# Designing a minibinder against a Novosphingobium HTH protein

Our target was the HTH cro/C1-type domain-containing protein from Novosphingobium.

Target sequence: MAGMADKRIYLKQWRKFAHKTQAQVVAALEGMDDPNLPTTEASLSRLENGKQPYSERVLLALAEIYGCEPWELIGRDPTKEGQVIDMVRHLDEIEQARVIAYIEGMRAGNGTDG

Starting binder: SMEEAEKEFREKAKTATIRELLNIFLDYIDNYFEAIANGASLEEKAEALELLNRMIDIVQEAIDKEEAEKNQ

This is the structural model for those sequences.
Amino acid sequence: MAGMADKRIYLKQWRKFAHKTQAQVVAALEGMDDPNLPTTEASLSRLENGKQPYSERVLLALAEIYGCEPWELIGRDPTKEGQVIDMVRHLDEIEQARVIAYIEGMRAGNGTDG
Amino acid sequence: SMEEAEKEFREKAKTATIRELLNIFLDYIDNYFEAIANGASLEEKAEALELLNRMIDIVQEAIDKEEAEKNQ
Repeated sequence: MAGMADKRIYLKQWRKFAHKTQAQVVAALEGMDDPNLPTTEASLSRLENGKQPYSERVLLALAEIYGCEPWELIGRDPTKEGQVIDMVRHLDEIEQARVIAYIEGMRAGNGTDG
Repeated sequence: SMEEAEKEFREKAKTATIRELLNIFLDYIDNYFEAIANGASLEEKAEALELLNRMIDIVQEAIDKEEAEKNQ
């Protein structure tokens, strides 16, 4: 089973988190010169709303544009970091450090140096 | 599977303390980083990460319930 139909899609959230319009993203995709990428706002909108299946190729391209890892686009809502912070009240210092390292690991995956 | 792990964690949350739930969550963080280090497929990494998101929601629900009971 592919399992892609059961995954959450965070493409719109990641675009907004990266401060980009659909037009800007489409222009960047077009500039990659890959005929298998969506190059219209309508196609991007359908992908973002779960109306069109995404491919690994599309995820790789969008991840490069947004500055994250491709699996994050379908595995993590970039706005939920605050919930993890609430958990520290229930942990000792060593456990808190592990939660903080998790947050920092996610941010390192979002680096623009790659 | 992710769905089975989520179901099991949700059942555990009915009786476990917040600290117990968080220690399980920390183990799954390790699993996520291990999947990355071992070069798991994109889908496998996404599923591991999504499971962490779902566990976060479950732990938050448990925290909210505990806070509500404490204020009663």

Every structure and binding outcome here was computed, and none was checked by experiment.

## 1. Y32W

The modeled complex suggested that Y32W loosened binding relative to the starting design, our first lead. On the binder's second helix, Y32 had hydrogen-bonded to the target's W71. With tryptophan, the binder could not be placed reliably, perhaps because the larger ring did not fit.

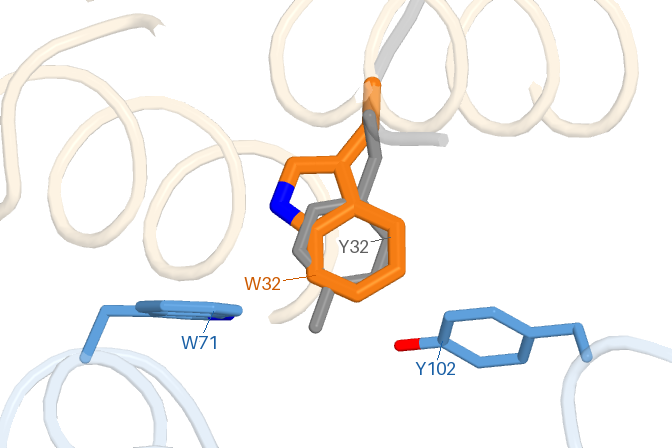
Y32W is shown beside target W71 and Y102, with the old side chain gray, the new one orange and target residues blue. Throughout, dashed lines are the polar contacts of just the one model drawn; the discussion ignores those that don't recur across predictions.

## 2. K45Q

Our model estimated that K45Q, on the third helix, greatly diminished binding. The lysine had rested against target W71, and the variant gave no dependable complex. Lysine's long, charged chain may have suited that aromatic ring better than a shorter amide.

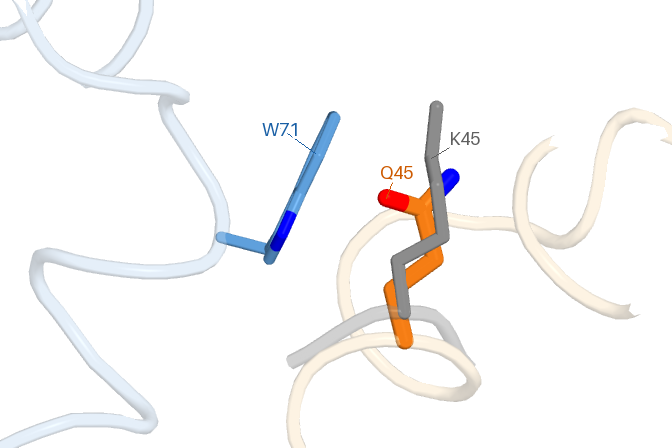
K45Q is shown beside target W71.

## 3. Q60N

The Q60N change seemed to do little to predicted binding. This third-helix glutamine had only grazed target Q83 and D86, whereas asparagine hydrogen-bonded to the backbone of Q83. Binder F25 and Y32 also gained packing against target M87 and Y102, respectively. The new contacts brought no clear advantage, so we kept Q60.

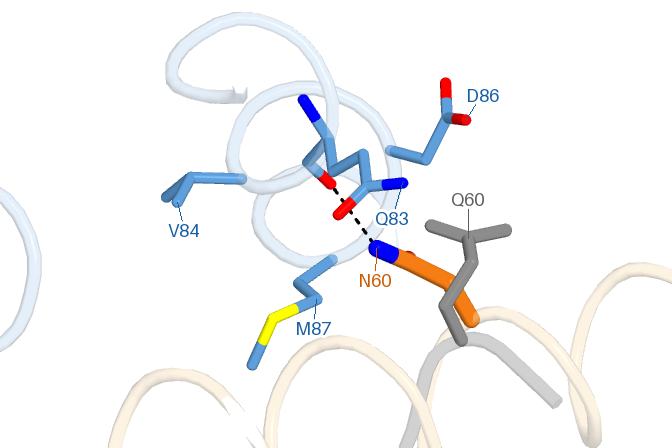
Q60N is shown with target Q83, V84, D86 and M87.

## 4. A46Y

The modeled complex suggested that A46Y weakened binding. The small third-helix alanine had nestled against target W71 and I74. Tyrosine left the binder's placement uncertain, and a plausible reading was that there was too little room for a ring.

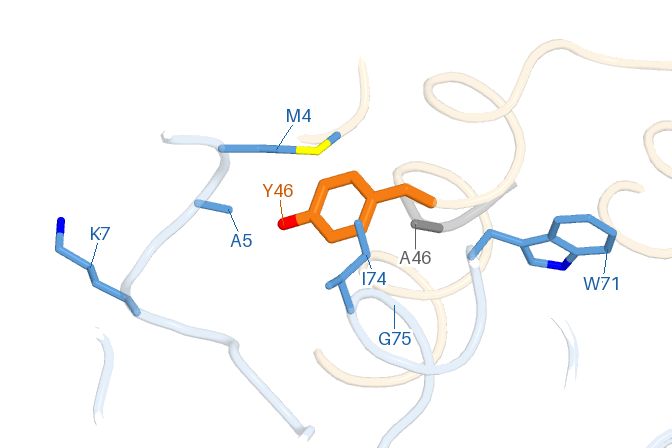
A46Y is shown among target residues including W71, I74 and G75.

## 5. N53R

Our model estimated that N53R diminished binding. From the third helix, asparagine had hydrogen-bonded to the backbone of target G75. Arginine yielded no trustworthy arrangement. It may have been too long for that bond, or unwelcome near the target's positive R76 and K80.

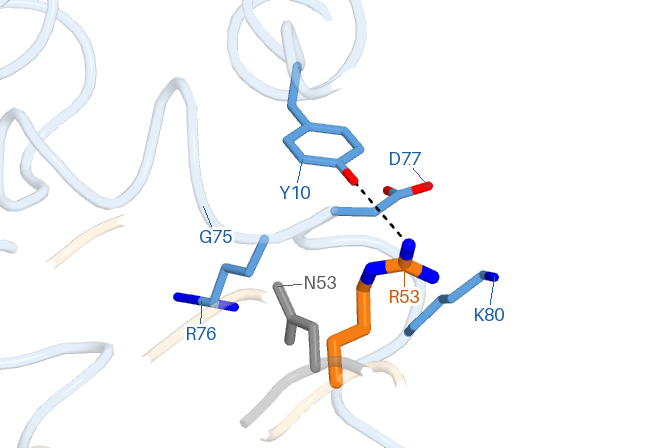
N53R is shown with target Y10, G75, R76, D77 and K80.

## 6. Y32F

Back at position 32, Y32F seemed to leave predicted binding about where it was. Phenylalanine gave up the hydrogen bond to target W71 but packed against W71 and M106. Elsewhere, binder E43 gained a salt bridge to target R8, and binder N53 met target D77. The hydroxyl thus looked dispensable, with ring size apparently mattering more. The current lead kept its tyrosine.

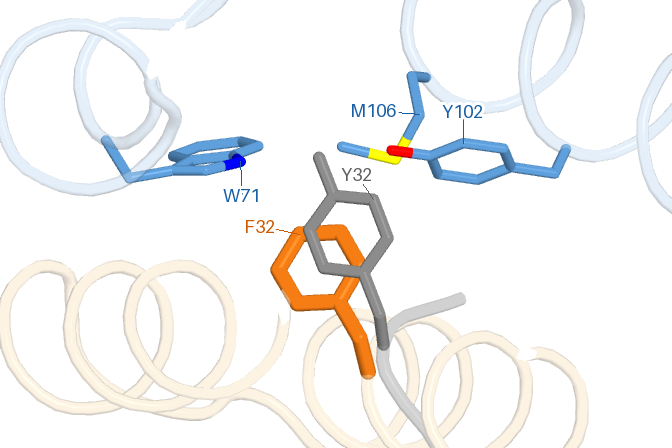
Y32F is shown beside target W71, Y102 and M106.

## 7. E50S

The modeled complex suggested that E50S made no real difference to binding. The third-helix glutamate had lain against target R8, forming a salt bridge with it and a hydrogen bond with Y10. Serine instead sat against target G75, with a hydrogen bond between their backbones, while binder Y32 picked up target Y102. These gains may have offset the losses, and we stayed with the starting design.

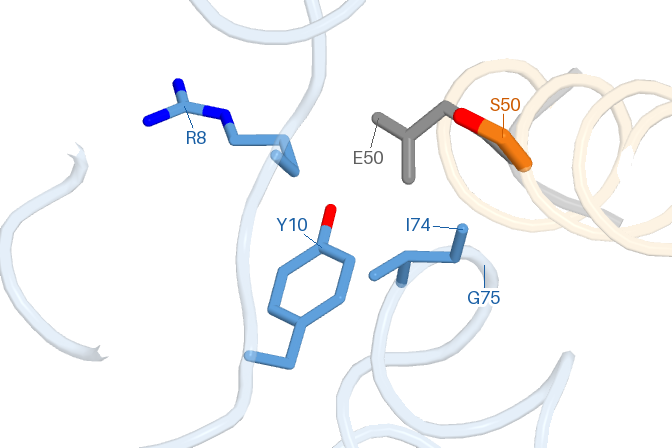
E50S is shown with target R8, Y10, I74 and G75.

## 8. A48M

Our model estimated that A48M boosted binding, and this variant became the current lead. Neither residue made steady contact with the target from this third-helix position. The new packing appeared elsewhere, joining binder N23, F25 and N53 to target E95, V84 and D77, respectively. Methionine might have adjusted how the binder's helices sat together, but no direct contact explained the gain.

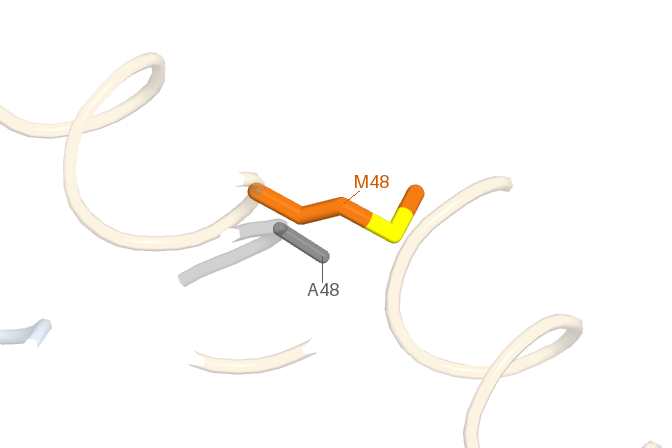
A48M is shown with no target residue near enough to draw.

## 9. E50I

The E50I change seemed to hurt predicted binding badly. Isoleucine kept the backbone hydrogen bond to target G75 and touched K7 and G75, but lost glutamate's contacts with R8 and Y10. Binder L42 and A46 gained packing, while binder F25, L49 and N53 lost contacts with target V84, R76 and D77. Since serine had been tolerated, the likelier trouble was a branched, greasy side chain in a polar spot.

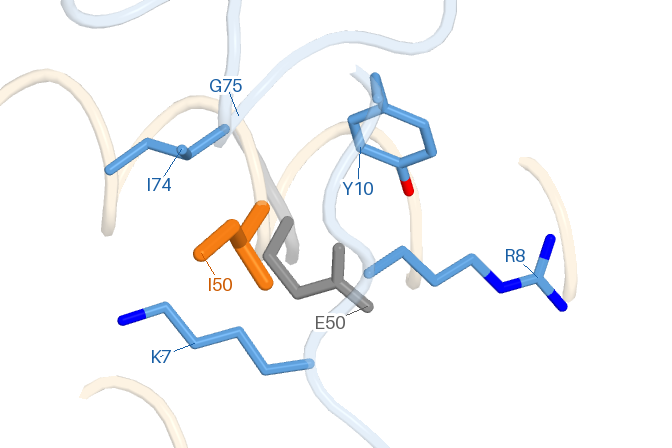
E50I is shown with target K7, R8, Y10, I74 and G75.

## 10. A46N

The modeled complex suggested that A46N loosened binding sharply. In the current lead, alanine sat against target I74, and with asparagine no convincing docking emerged. Even a modest polar side chain appeared to be too much here.

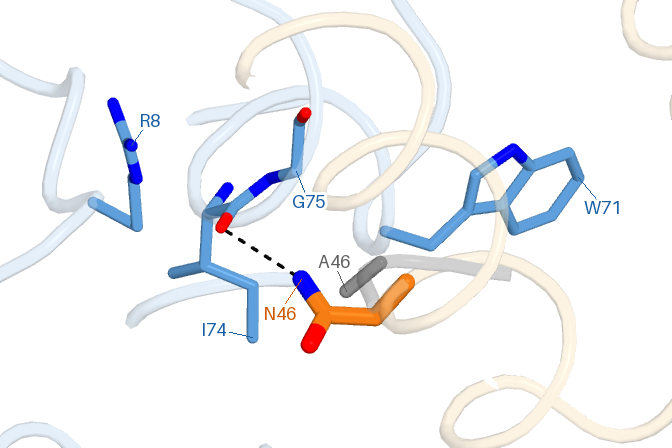
A46N is shown with target R8, W71, I74 and G75.

## 11. I29G

Our model estimated that I29G severely diminished binding. The isoleucine had leaned on target Y102, and the variant's position on the target was unresolved. Glycine removed that hydrophobic surface and may also have destabilized the second helix.

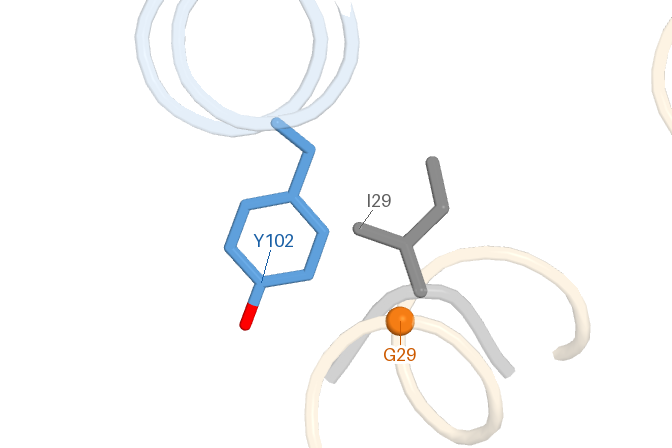
I29G is shown beside target Y102.

## 12. L26R

The L26R change seemed to do great harm to predicted binding. This second-helix leucine had packed against target R98 and V99, with a backbone hydrogen bond to R98. No reliable complex came back, but arginine would presumably have spoiled the packing and put like charges together.

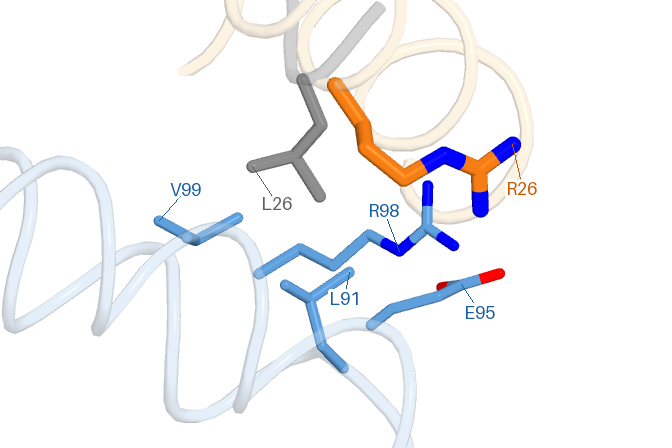
L26R is shown with target L91, E95, R98 and V99.

## 13. F33L

The modeled complex suggested that F33L left binding far weaker. From the second helix, phenylalanine had covered target Y102, G105 and M106, whereas leucine scarcely reached Y102. Binder L42 gained contact with target E56, but the packing that had arrived with A48M disappeared. This patch apparently needed the ring's breadth.

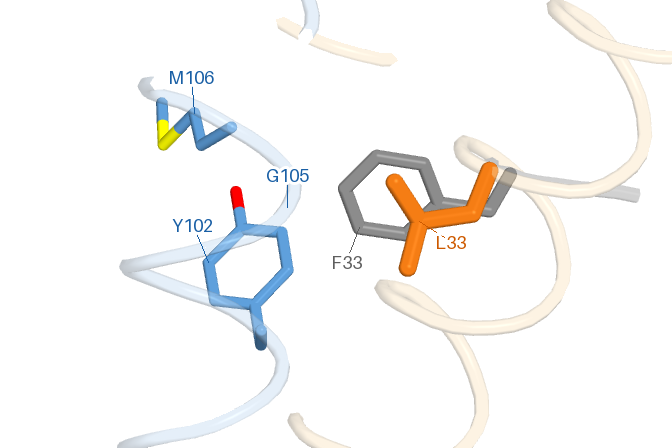
F33L is shown beside target Y102, G105 and M106.

## 14. I56L

Our model estimated that I56L cut binding steeply. The third-helix isoleucine had fitted against target K80, Q83 and V84, yet its isomer gave no well-defined complex. Moving the branch by one carbon was enough, which pointed to a demand for shape as well as hydrophobicity.

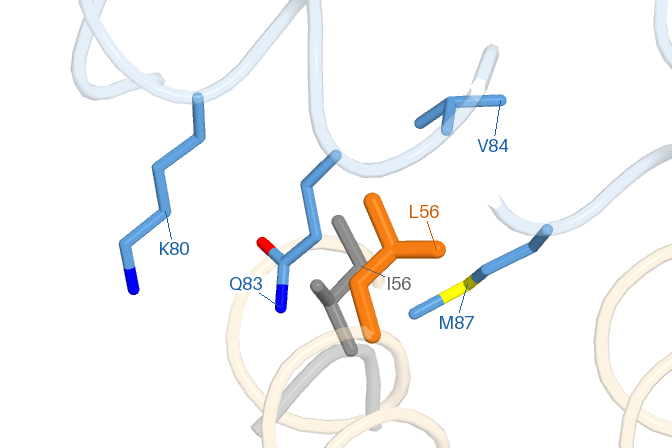
I56L is shown with target K80, Q83, V84 and M87.

## 15. I29F

The I29F change seemed to hurt predicted binding a great deal. Isoleucine's contact with target Y102 gave way to an uncertain arrangement. With both glycine and phenylalanine disfavored, this site appeared to want a hydrophobic side chain of intermediate size.

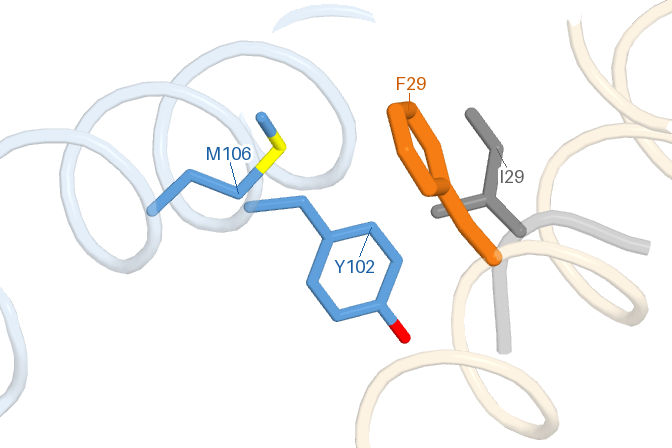
I29F is shown beside target Y102 and M106.

## 16. A46E

The modeled complex suggested that A46E greatly loosened binding. Glutamate still touched target I74, as alanine had, but binder E50 lost its backbone hydrogen bond to target G75, and binder N53 its packing on target D77. Crowding could have nudged the helix away, an explanation that also fitted tyrosine and asparagine.

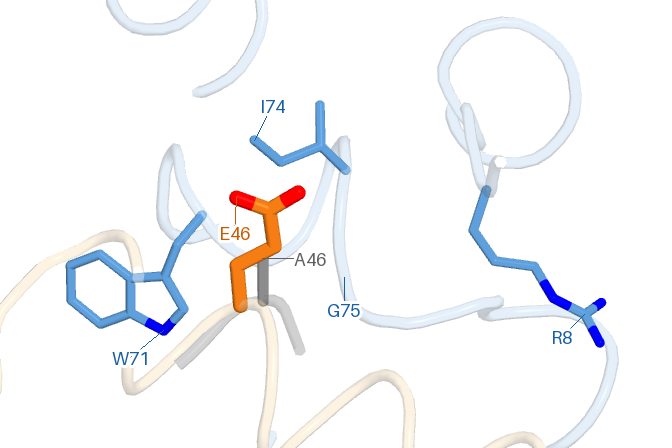
A46E is shown with target R8, W71, I74 and G75.

## 17. I36K

Our model estimated that I36K boosted binding, so this substitution joined A48M in the current lead. On the second helix, isoleucine had only brushed target W71. Lysine lay against that ring and formed a salt bridge with target E69, so both its long carbon chain and its charged tip probably contributed.

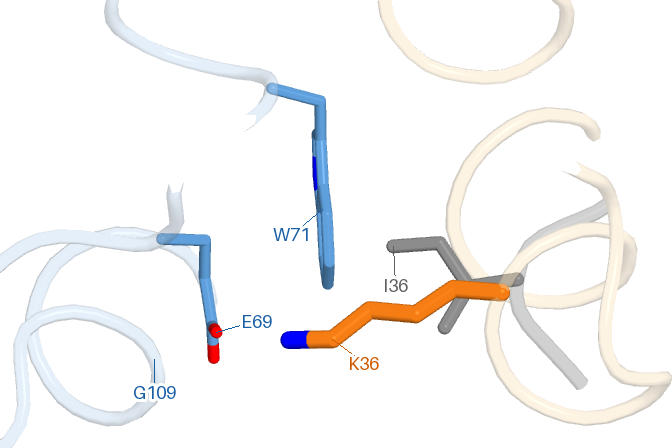
I36K is shown with target E69, W71 and G109.

## 18. K36H

The K36H change seemed to hurt predicted binding. Histidine preserved the packing against target W71 but lost the salt bridge to E69. Being shorter and mostly uncharged, it supported the idea that lysine's reach and charge mattered, and we kept K36.

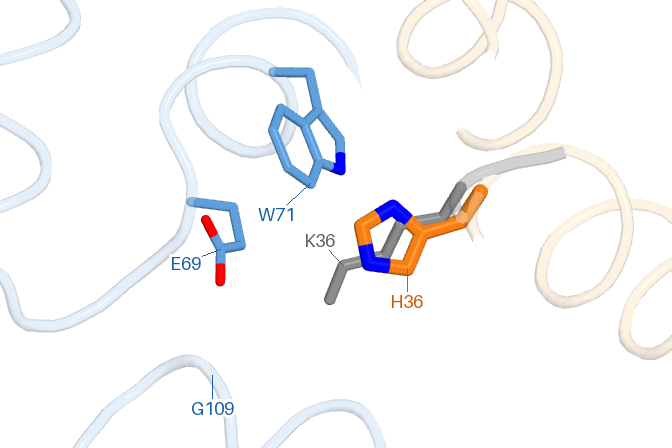
K36H is shown with target E69, W71 and G109.

## What the predictions favored

The best design was A48M/I36K, predicted to bind far better than the start, with a confidently modeled interface.

Final binder: SMEEAEKEFREKAKTATIRELLNIFLDYIDNYFEAKANGASLEEKAEMLELLNRMIDIVQEAIDKEEAEKNQ

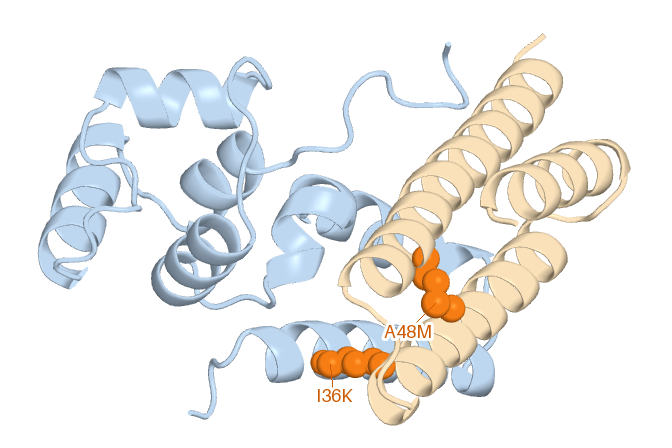
The final complex is shown with the target pale blue, the binder pale orange and the A48M/I36K side chains as orange spheres.

So what did this target want? The predictions favored closely fitted hydrophobic side chains along two binder helices: L26 against target R98 and V99, I29 against Y102, F33 against G105 and M106, a tiny A46 against I74, and I56 against K80, Q83 and V84. Around target W71, they favored tyrosine or phenylalanine at binder position 32 and lysines at 45 and 36, the latter also reaching target E69. Methionine at 48 helped, apparently indirectly.

Polar contacts completed the modeled interface. Binder N53 bonded to the target's backbone, and position 50 accepted glutamate or serine. Salt bridges, never varied here, tied binder R19 to target D92 and E95, binder D27 and D30 to target R98, and binder D57 to target K80.

The predictions argued against enlarging A46, resizing I29, trimming F33 or rebranching I56. They also disfavored tryptophan at 32, isoleucine at 50, arginine at 26 or 53, and giving up either lysine beside target W71.